# Side-chain swaps in a minibinder against a bacterial immunity protein

The target is a bacterial Immunity protein 30 domain-containing protein, possibly just one domain of it: MDKNNHIQQLINSRKLSTNEEYELFEGALQALHMSISIDDIADICKAFCDDTKDDEVMFGIIHLIEQLQGEEYLKTIAICTPDMKDAHDWAMTLNKRIINSQKYFEKYIEIIGELEKDYKEKILKLLVDVKNDNPKRFGNKIDMLIERTE

The starting design is a 63-residue minibinder: MLSDEELAEKLADAESEDEIKEILKEAGFTPEQQEGILKELRSFKAKFFKDEDEFALVVKKYK

Folding the sequences together gives this model.
Amino acid sequence: MDKNNHIQQLINSRKLSTNEEYELFEGALQALHMSISIDDIADICKAFCDDTKDDEVMFGIIHLIEQLQGEEYLKTIAICTPDMKDAHDWAMTLNKRIINSQKYFEKYIEIIGELEKDYKEKILKLLVDVKNDNPKRFGNKIDMLIERTE
Amino acid sequence: MLSDEELAEKLADAESEDEIKEILKEAGFTPEQQEGILKELRSFKAKFFKDEDEFALVVKKYK
Repeated sequence: MDKNNHIQQLINSRKLSTNEEYELFEGALQALHMSISIDDIADICKAFCDDTKDDEVMFGIIHLIEQLQGEEYLKTIAICTPDMKDAHDWAMTLNKRIINSQKYFEKYIEIIGELEKDYKEKILKLLVDVKNDNPKRFGNKIDMLIERTE
Repeated sequence: MLSDEELAEKLADAESEDEIKEILKEAGFTPEQQEGILKELRSFKAKFFKDEDEFALVVKKYK
């Protein structure tokens, strides 16, 4: 079936404020399971919503896209998350999860350092927001990342 | 005594299931609660990426 229809179903039900939205959202996540590629992540990220009524269910999007782990996933997250205007908290969460990863944080620094100037500036601005959200926890790592990607 | 926030942060920084179990044991979770949490973590997120906000939700579910 058409992946675009399932992605649109996620987007249309992302408020998760009714049982009908919950069933549509969960049904779309199940239909997309094992059938997405890196190229789908930018569209899937449109389903994140800071105004959602159910954060636990919305983490299902994170679990779906993180199955694509690796360097292409990291690059896609660095490019896509600064553009998530109505889901800024979820954009920060996706980045916090990479910063927390012993396996992937060093590679993320390298990937960001190699981005074209405009893309690099956008992700660095978002990472400053992550730092400001919890400076005790993220400040040292983000300061080091910024220094290394200048 | 760890706050719920401090517990979630400690779990998010853990590098193995054994570490997660020890953190949960020290926080007073029973073996059954520990296993329930570990089964949920194995389903999607526990392999490569985790964060403290998700752990706060998971821990609350099993308290």

The site is mostly helical. On the target, Phe59 and His63 lie near acidic Asp55, Glu56 and Glu66, while Tyr73, Ile98 and Tyr104 offer nonpolar surface and Lys96, Arg97 and Arg137 supply positive charge. The binder faces them with its first, third and fourth helices and the loop between the last two.

All structures and outcomes here are computed predictions, not measurements. Each candidate makes its swaps in the running best binder, which at first is the starting design.

1. Do Lys50→Gln and Glu54→Tyr amount to a gain, a loss or no change in binding? A large predicted loss. Loop position 50 keeps its backbone hydrogen bond to target Asn100. In the fourth helix, Glu54 hydrogen-bonds to target His63 and forms a salt bridge with target Arg97, whereas tyrosine only rests against the target's Phe59 and His63. Losing the carboxylate is a likely cause.

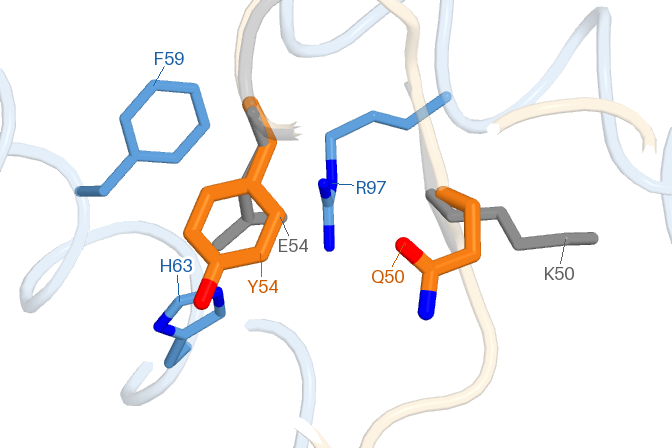
Glu54→Tyr and Lys50→Gln near target Phe59, His63 and Arg97, with old side chains gray, new ones orange and target residues blue. Each close-up shows one of several predicted models, with close polar atoms joined by dashes; only those that persist from model to model count as bonds in the text.

2. What do Asp13→Glu and Lys50→Ile do to binding? They are predicted to impair it severely. Position 13, in the first helix, keeps its salt bridge to target Arg137. Ile50, however, lacks the backbone hydrogen bond to target Asn100, and binder Phe48 loses its own to target Ser101. A branched side chain may distort the loop.

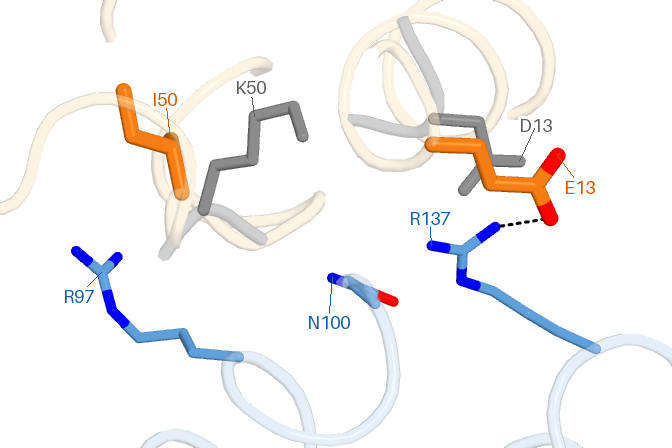
Lys50→Ile and Asp13→Glu with target Arg97, Asn100 and Arg137.

3. With Ala12→Val and Glu40→Tyr, does the binder become less sticky? No, it is predicted to become stickier, and this candidate is now the running best. In the first helix, valine settles against target Asn100, which alanine only grazes. In the third, tyrosine makes little contact but removes a negative charge beside target Glu56. Closer packing, less repulsion or both could account for the gain.

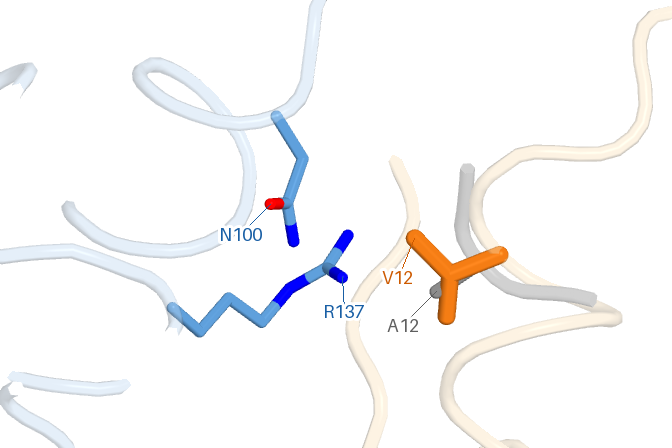
Ala12→Val beside target Asn100 and Arg137.

4. How would Val12→Gln and Phe49→Val change engagement with the target? They greatly weaken it in the model. The loop's Phe49 fills a pocket whose target lining includes Glu66, Tyr73, Arg97, Ile98 and Tyr104, while valine reaches only the target's Asn100 and Ser101. Gln12 adds hydrogen bonds to target Asn100 and Arg137, but these apparently cannot make up for the missing ring.

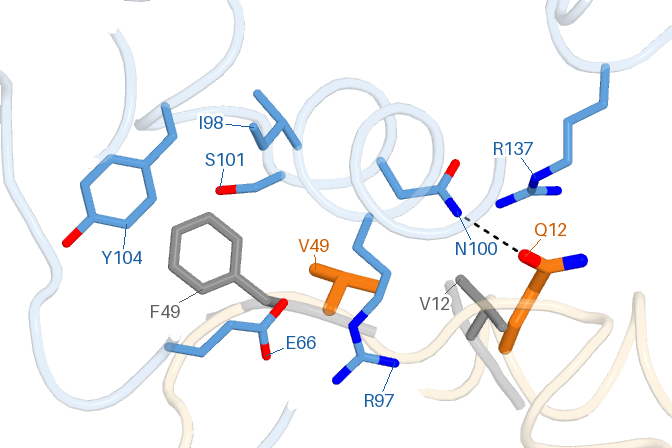
Phe49→Val and Val12→Gln among target Glu66, Arg97, Ile98, Asn100, Tyr104 and Arg137.

5. Is the effect of Phe49→Met and Glu54→Asp on affinity positive, negative or null? The prediction is strongly negative. No reliable binding arrangement emerges, so there are no new contacts to read. Methionine stays nonpolar and aspartate stays acidic, which suggests that ring shape, side-chain reach or both matter too.

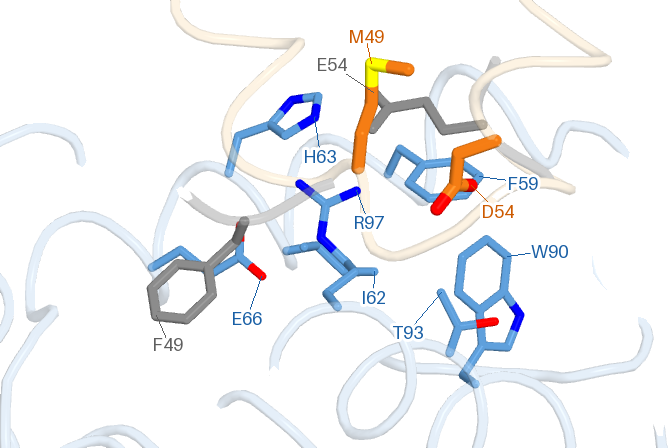
Phe49→Met and Glu54→Asp laid onto the earlier design's pose, near target Phe59, His63, Glu66 and Arg97.

6. Would you call Tyr40→Ser with Phe44→Glu a gain, a loss or neutral? About neutral for predicted binding, so the running best stays. Ser40 gives up tyrosine's faint contacts, and Glu44 only brushes target His63, where phenylalanine lies against it. These third-helix positions seem able to do without aromatic rings.

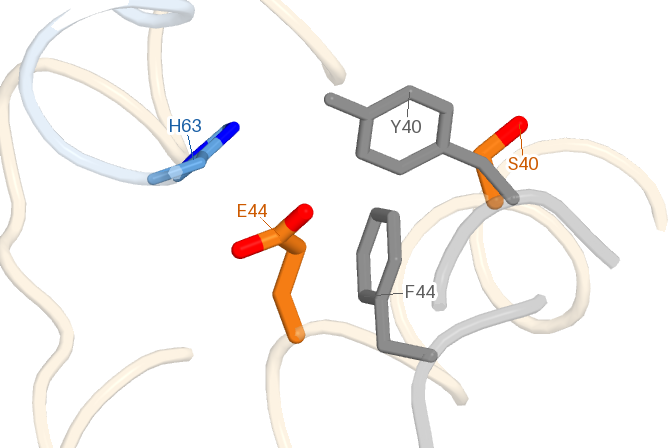
Phe44→Glu and Tyr40→Ser near target His63, with the old binder laid onto the new pose.

7. What happens to binding with Glu9→Ser and Glu54→Ser? It is predicted to suffer badly, and the binder sits differently. In the first helix, Ser9 lets go of target Asn134 and Arg137. Ser54 still touches target Phe59 but loses the bonds to target His63 and Arg97. Short, neutral side chains probably cannot hold the binder against these arginines.

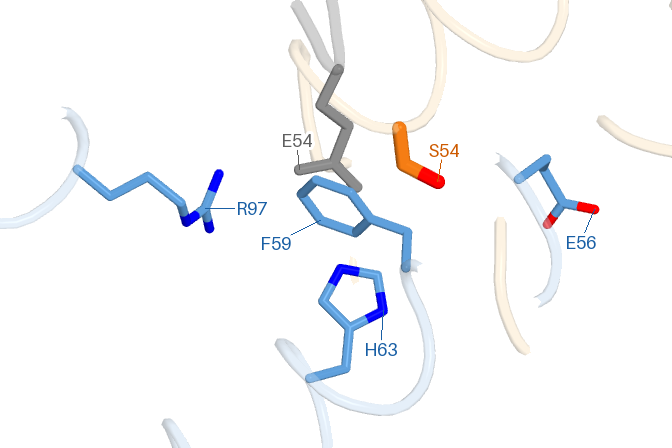
Glu54→Ser with target Glu56, Phe59, His63 and Arg97.

8. Do Glu9→Phe and Glu54→Ala make the binder less sticky? Yes, far less by prediction, and it cannot be placed on the target with confidence. Neither new side chain can offer the charge or hydrogen bonds of a glutamate, a plausible cause, though the blame cannot be divided between them.

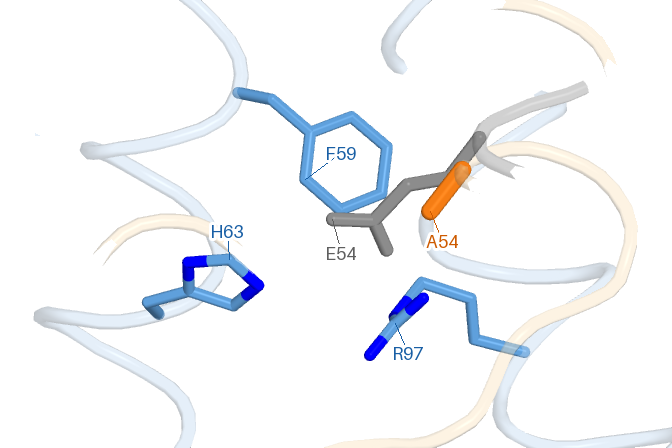
Glu54→Ala near target Phe59, His63 and Arg97.

9. How does engagement respond to Val12→Ala and Phe44→Leu? Computed engagement stays about the same, and neither swap is kept. Leucine takes over the packing against target His63, while alanine loses target Asn100. Binder Phe48 sheds contacts as binder Lys45 and Ala46 gain others, so the changes may cancel.

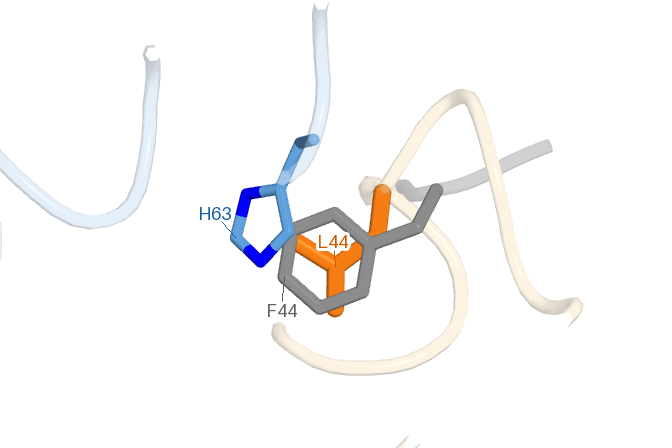
Phe44→Leu beside target His63.

10. Do Tyr40→Phe and Phe49→Trp move affinity up, down or nowhere? Predicted affinity goes down. Position 40 stays marginal. Tryptophan occupies much of the same pocket as Phe49 but loses the target's Ile98 and Ser101, and binder Phe48 loses its backbone hydrogen bond to that serine. The larger ring may fit only by shifting the loop.

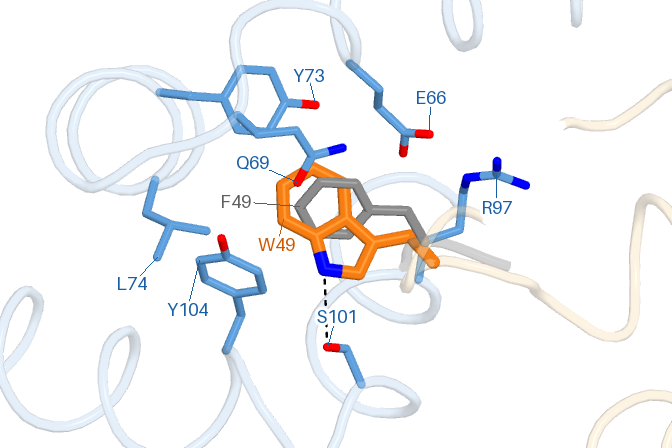
Phe49→Trp among target Glu66, Gln69, Tyr73, Leu74, Arg97, Ser101 and Tyr104.

11. Is Glu15→Ala with Glu54→Arg a gain, a loss or neutral for binding? A large computed loss, with no dependable pose. Glu15, in a loop, only skims target Gln102, so suspicion falls on position 54, where arginine would bring a positive charge toward target Arg97 in place of a salt bridge.

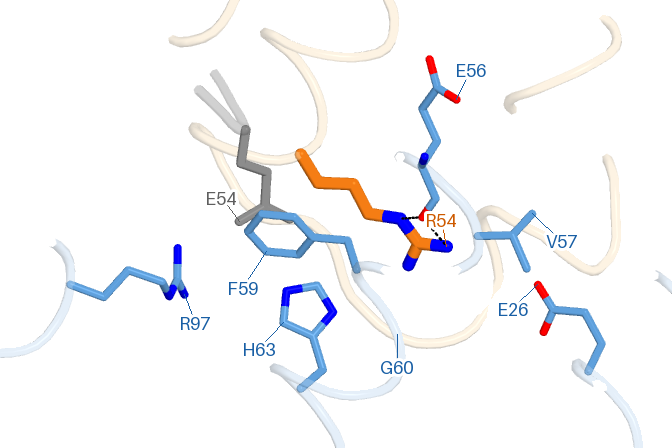
Glu54→Arg with target Glu56, Phe59, His63 and Arg97.

12. What do Phe44→Thr and Ala46→Ser do to binding? They enhance predicted binding, and this candidate becomes the running best. Threonine preserves the contact with target His63. In the loop, serine's hydroxyl can donate to a carboxylate, and simple packing against target Glu66 becomes a hydrogen bond. Binder Glu52 also gains a salt bridge to target Lys96. These polar links may explain the gain, though neither swap is tested alone.

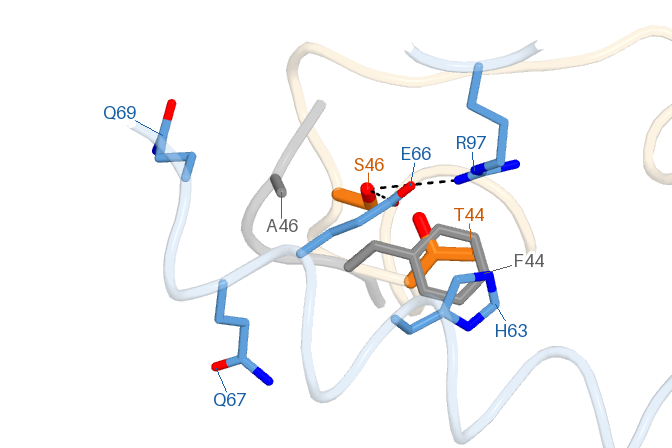
Ala46→Ser and Phe44→Thr near target His63, Glu66, Gln67, Gln69 and Arg97.

13. Is the binder less sticky with Thr44→Ala and Asp51→Glu? Yes, it is expected to be much less sticky. Ala44 still meets target His63, and Glu51 keeps the loop's salt bridge to target Arg97 while spreading onto the target's Thr93 and Lys96. But binder Glu52 trades target Lys96 for Arg137, and binder Val12 loses its packing. The longer acid may push its neighbors out of place.

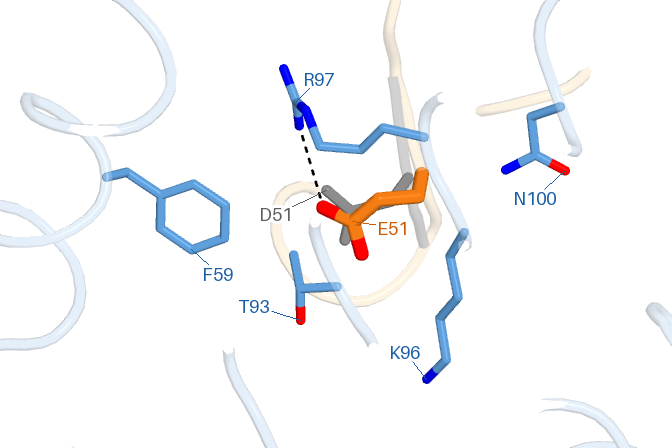
Asp51→Glu with target Phe59, Thr93, Lys96, Arg97 and Asn100.

14. How would Ser46→His and Leu57→Tyr alter engagement? They sharply weaken modelled engagement. Histidine lies against target Glu66 and Gln67 without serine's hydrogen bond. In the fourth helix, tyrosine bonds to target Glu56 but abandons leucine's contacts with target Asp55 and Phe59. Either replacement may be too bulky to keep the original fit.

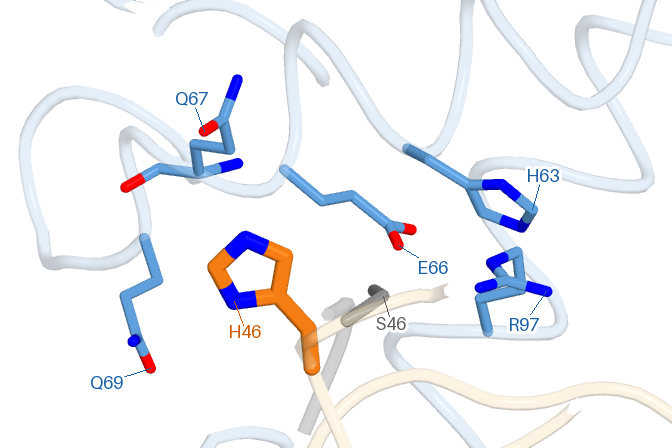
Ser46→His near target His63, Glu66, Gln67, Gln69 and Arg97.

15. Is the effect of Glu9→Gln and Glu52→Trp on affinity positive, negative or null? Strongly negative, as computed. Gln9 hydrogen-bonds to target Arg137 but cannot form the salt bridge. Trp52 leans on target Arg137 and Phe138, giving up glutamate's links to the target's Lys96, Asn100 and Asn134. Binder Asp13 loses its salt bridge too. This basic patch seems to prefer acids to added bulk.

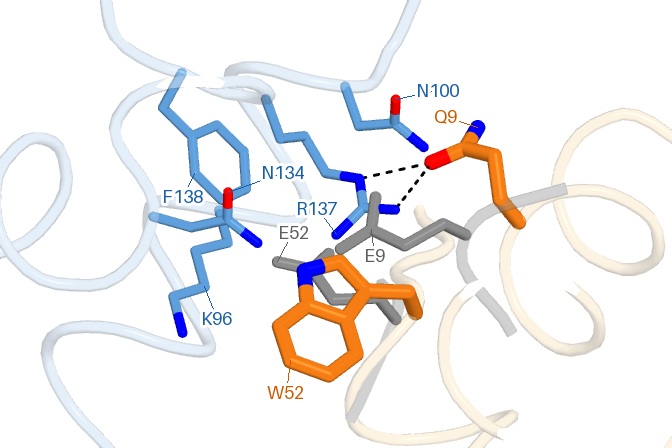
Glu52→Trp and Glu9→Gln among target Lys96, Asn100, Asn134, Arg137 and Phe138.

16. Should Asp51→Glu with Glu54→Met count as a gain, a loss or neutral? A large predicted loss, and no trustworthy pose is found. In the running best, both acids pair with target Arg97. Lengthening one and removing the other's charge probably undoes that arrangement.

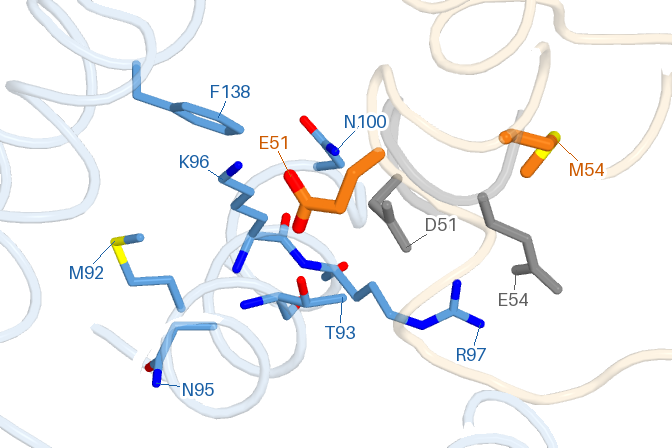
Asp51→Glu and Glu54→Met laid onto the earlier design's pose, near target Thr93, Lys96, Arg97 and Asn100.

17. What becomes of binding with Glu9→Phe and Val12→His? It is heavily impaired in the prediction. Phe9 touches target Arg137 but lacks glutamate's salt bridge and hydrogen bonds. His12 replaces valine's packing with hydrogen bonds to target Asn100 and Arg137, and binder Glu52 loses its bridge to target Lys96. The new bonds appear to be poor compensation.

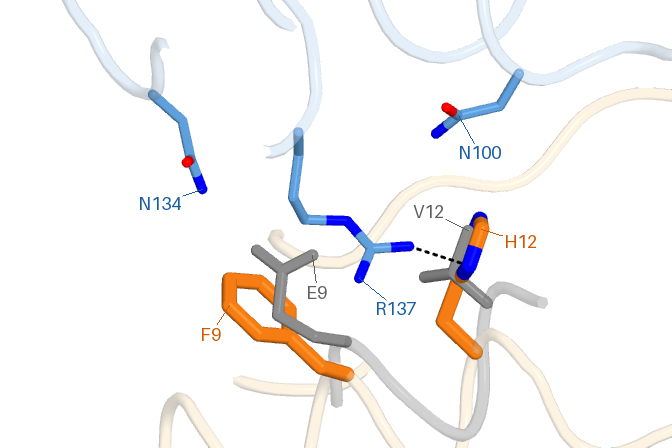
Glu9→Phe and Val12→His beside target Asn100, Asn134 and Arg137.

18. With Glu15→Leu and Asp53→His, does the binder lose stickiness? No, it is predicted to be about equally sticky, and the running best stands. Position 15 remains at the fringe. In the fourth helix, His53 gives up a salt bridge to target Lys96 but hydrogen-bonds to target Asp55 and nestles against target Phe59 and Trp90. That may also offset binder Glu9 and Val12 loosening their hold on target Arg137.

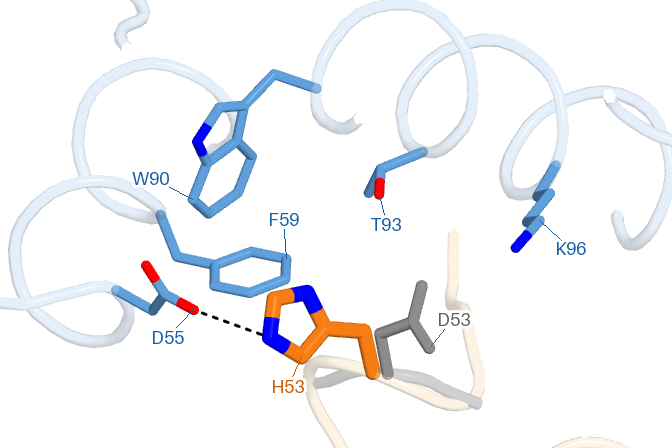
Asp53→His with target Asp55, Phe59, Trp90, Thr93 and Lys96.

19. How would Val12→Ala and Asp51→Glu change engagement? They are predicted to weaken it greatly. Alanine loses valine's packing, Glu51 again spreads onto target Thr93 and Lys96, and binder Glu52 again switches its salt bridge from target Lys96 to Arg137. Since Val12→Ala is tolerated in candidate 9, albeit in another setting, the longer acid is the likelier cause.

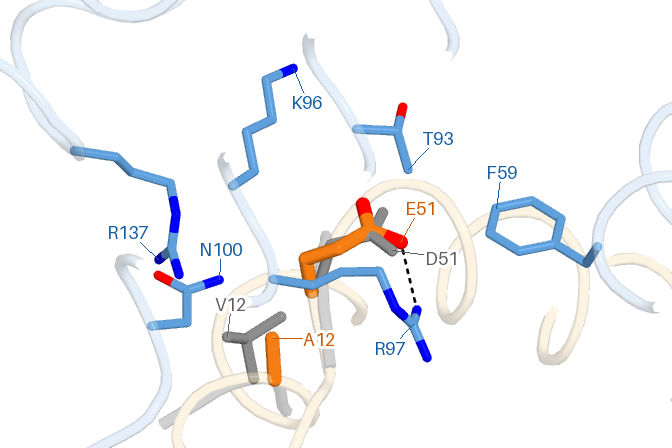
Asp51→Glu and Val12→Ala near target Thr93, Lys96, Arg97, Asn100 and Arg137.

The overall best is candidate 12, which carries Ala12→Val, Glu40→Tyr, Phe44→Thr and Ala46→Ser. Its interface is confidently modelled, and it is predicted to bind far better than the starting design.

Its sequence is: MLSDEELAEKLVDAESEDEIKEILKEAGFTPEQQEGILKYLRSTKSKFFKDEDEFALVVKKYK

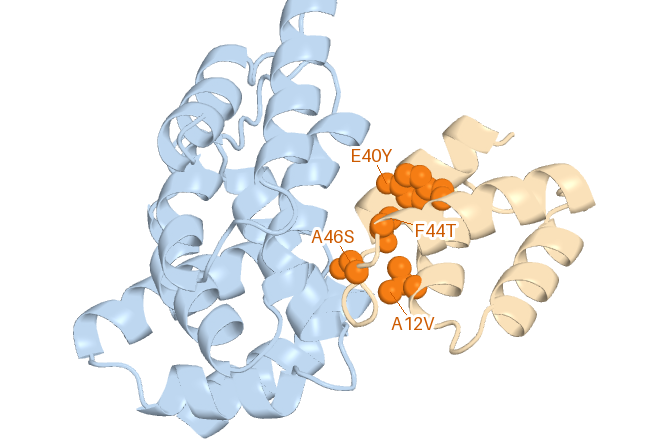
The whole final complex, with the target pale blue, the binder pale orange and side chains that differ from the start as orange spheres.

What, then, does this target want from a binder? Because the swaps come in pairs, lessons about single positions are inferences. Most consistently, the predictions favor acids of suitable length facing the target's basic residues. Binder Glu54 and Asp51 share target Arg97, and every candidate that replaces Glu54 or lengthens Asp51 fares far worse. So do those that replace binder Glu9, which faces target Arg137, or binder Glu52, which faces target Lys96.

The predictions also favor phenylalanine at binder position 49, in the pocket by target Tyr73, Ile98 and Tyr104, with the backbone hydrogen bonds of binder residues 48 to 50 intact. Around this core, the favored binder has Val12 against target Asn100, Ser46 bonded to target Glu66, Leu57 against target Phe59, and an uncharged residue at position 40, near target Glu56. Binder positions 15, 40, 44 and 53 appear to allow some variety.

The predictions argue against neutralizing or resizing the binder's central acids, shrinking or enlarging its Phe49 ring, and disturbing the loop around that ring, even when a swap looks conservative or adds contacts of its own.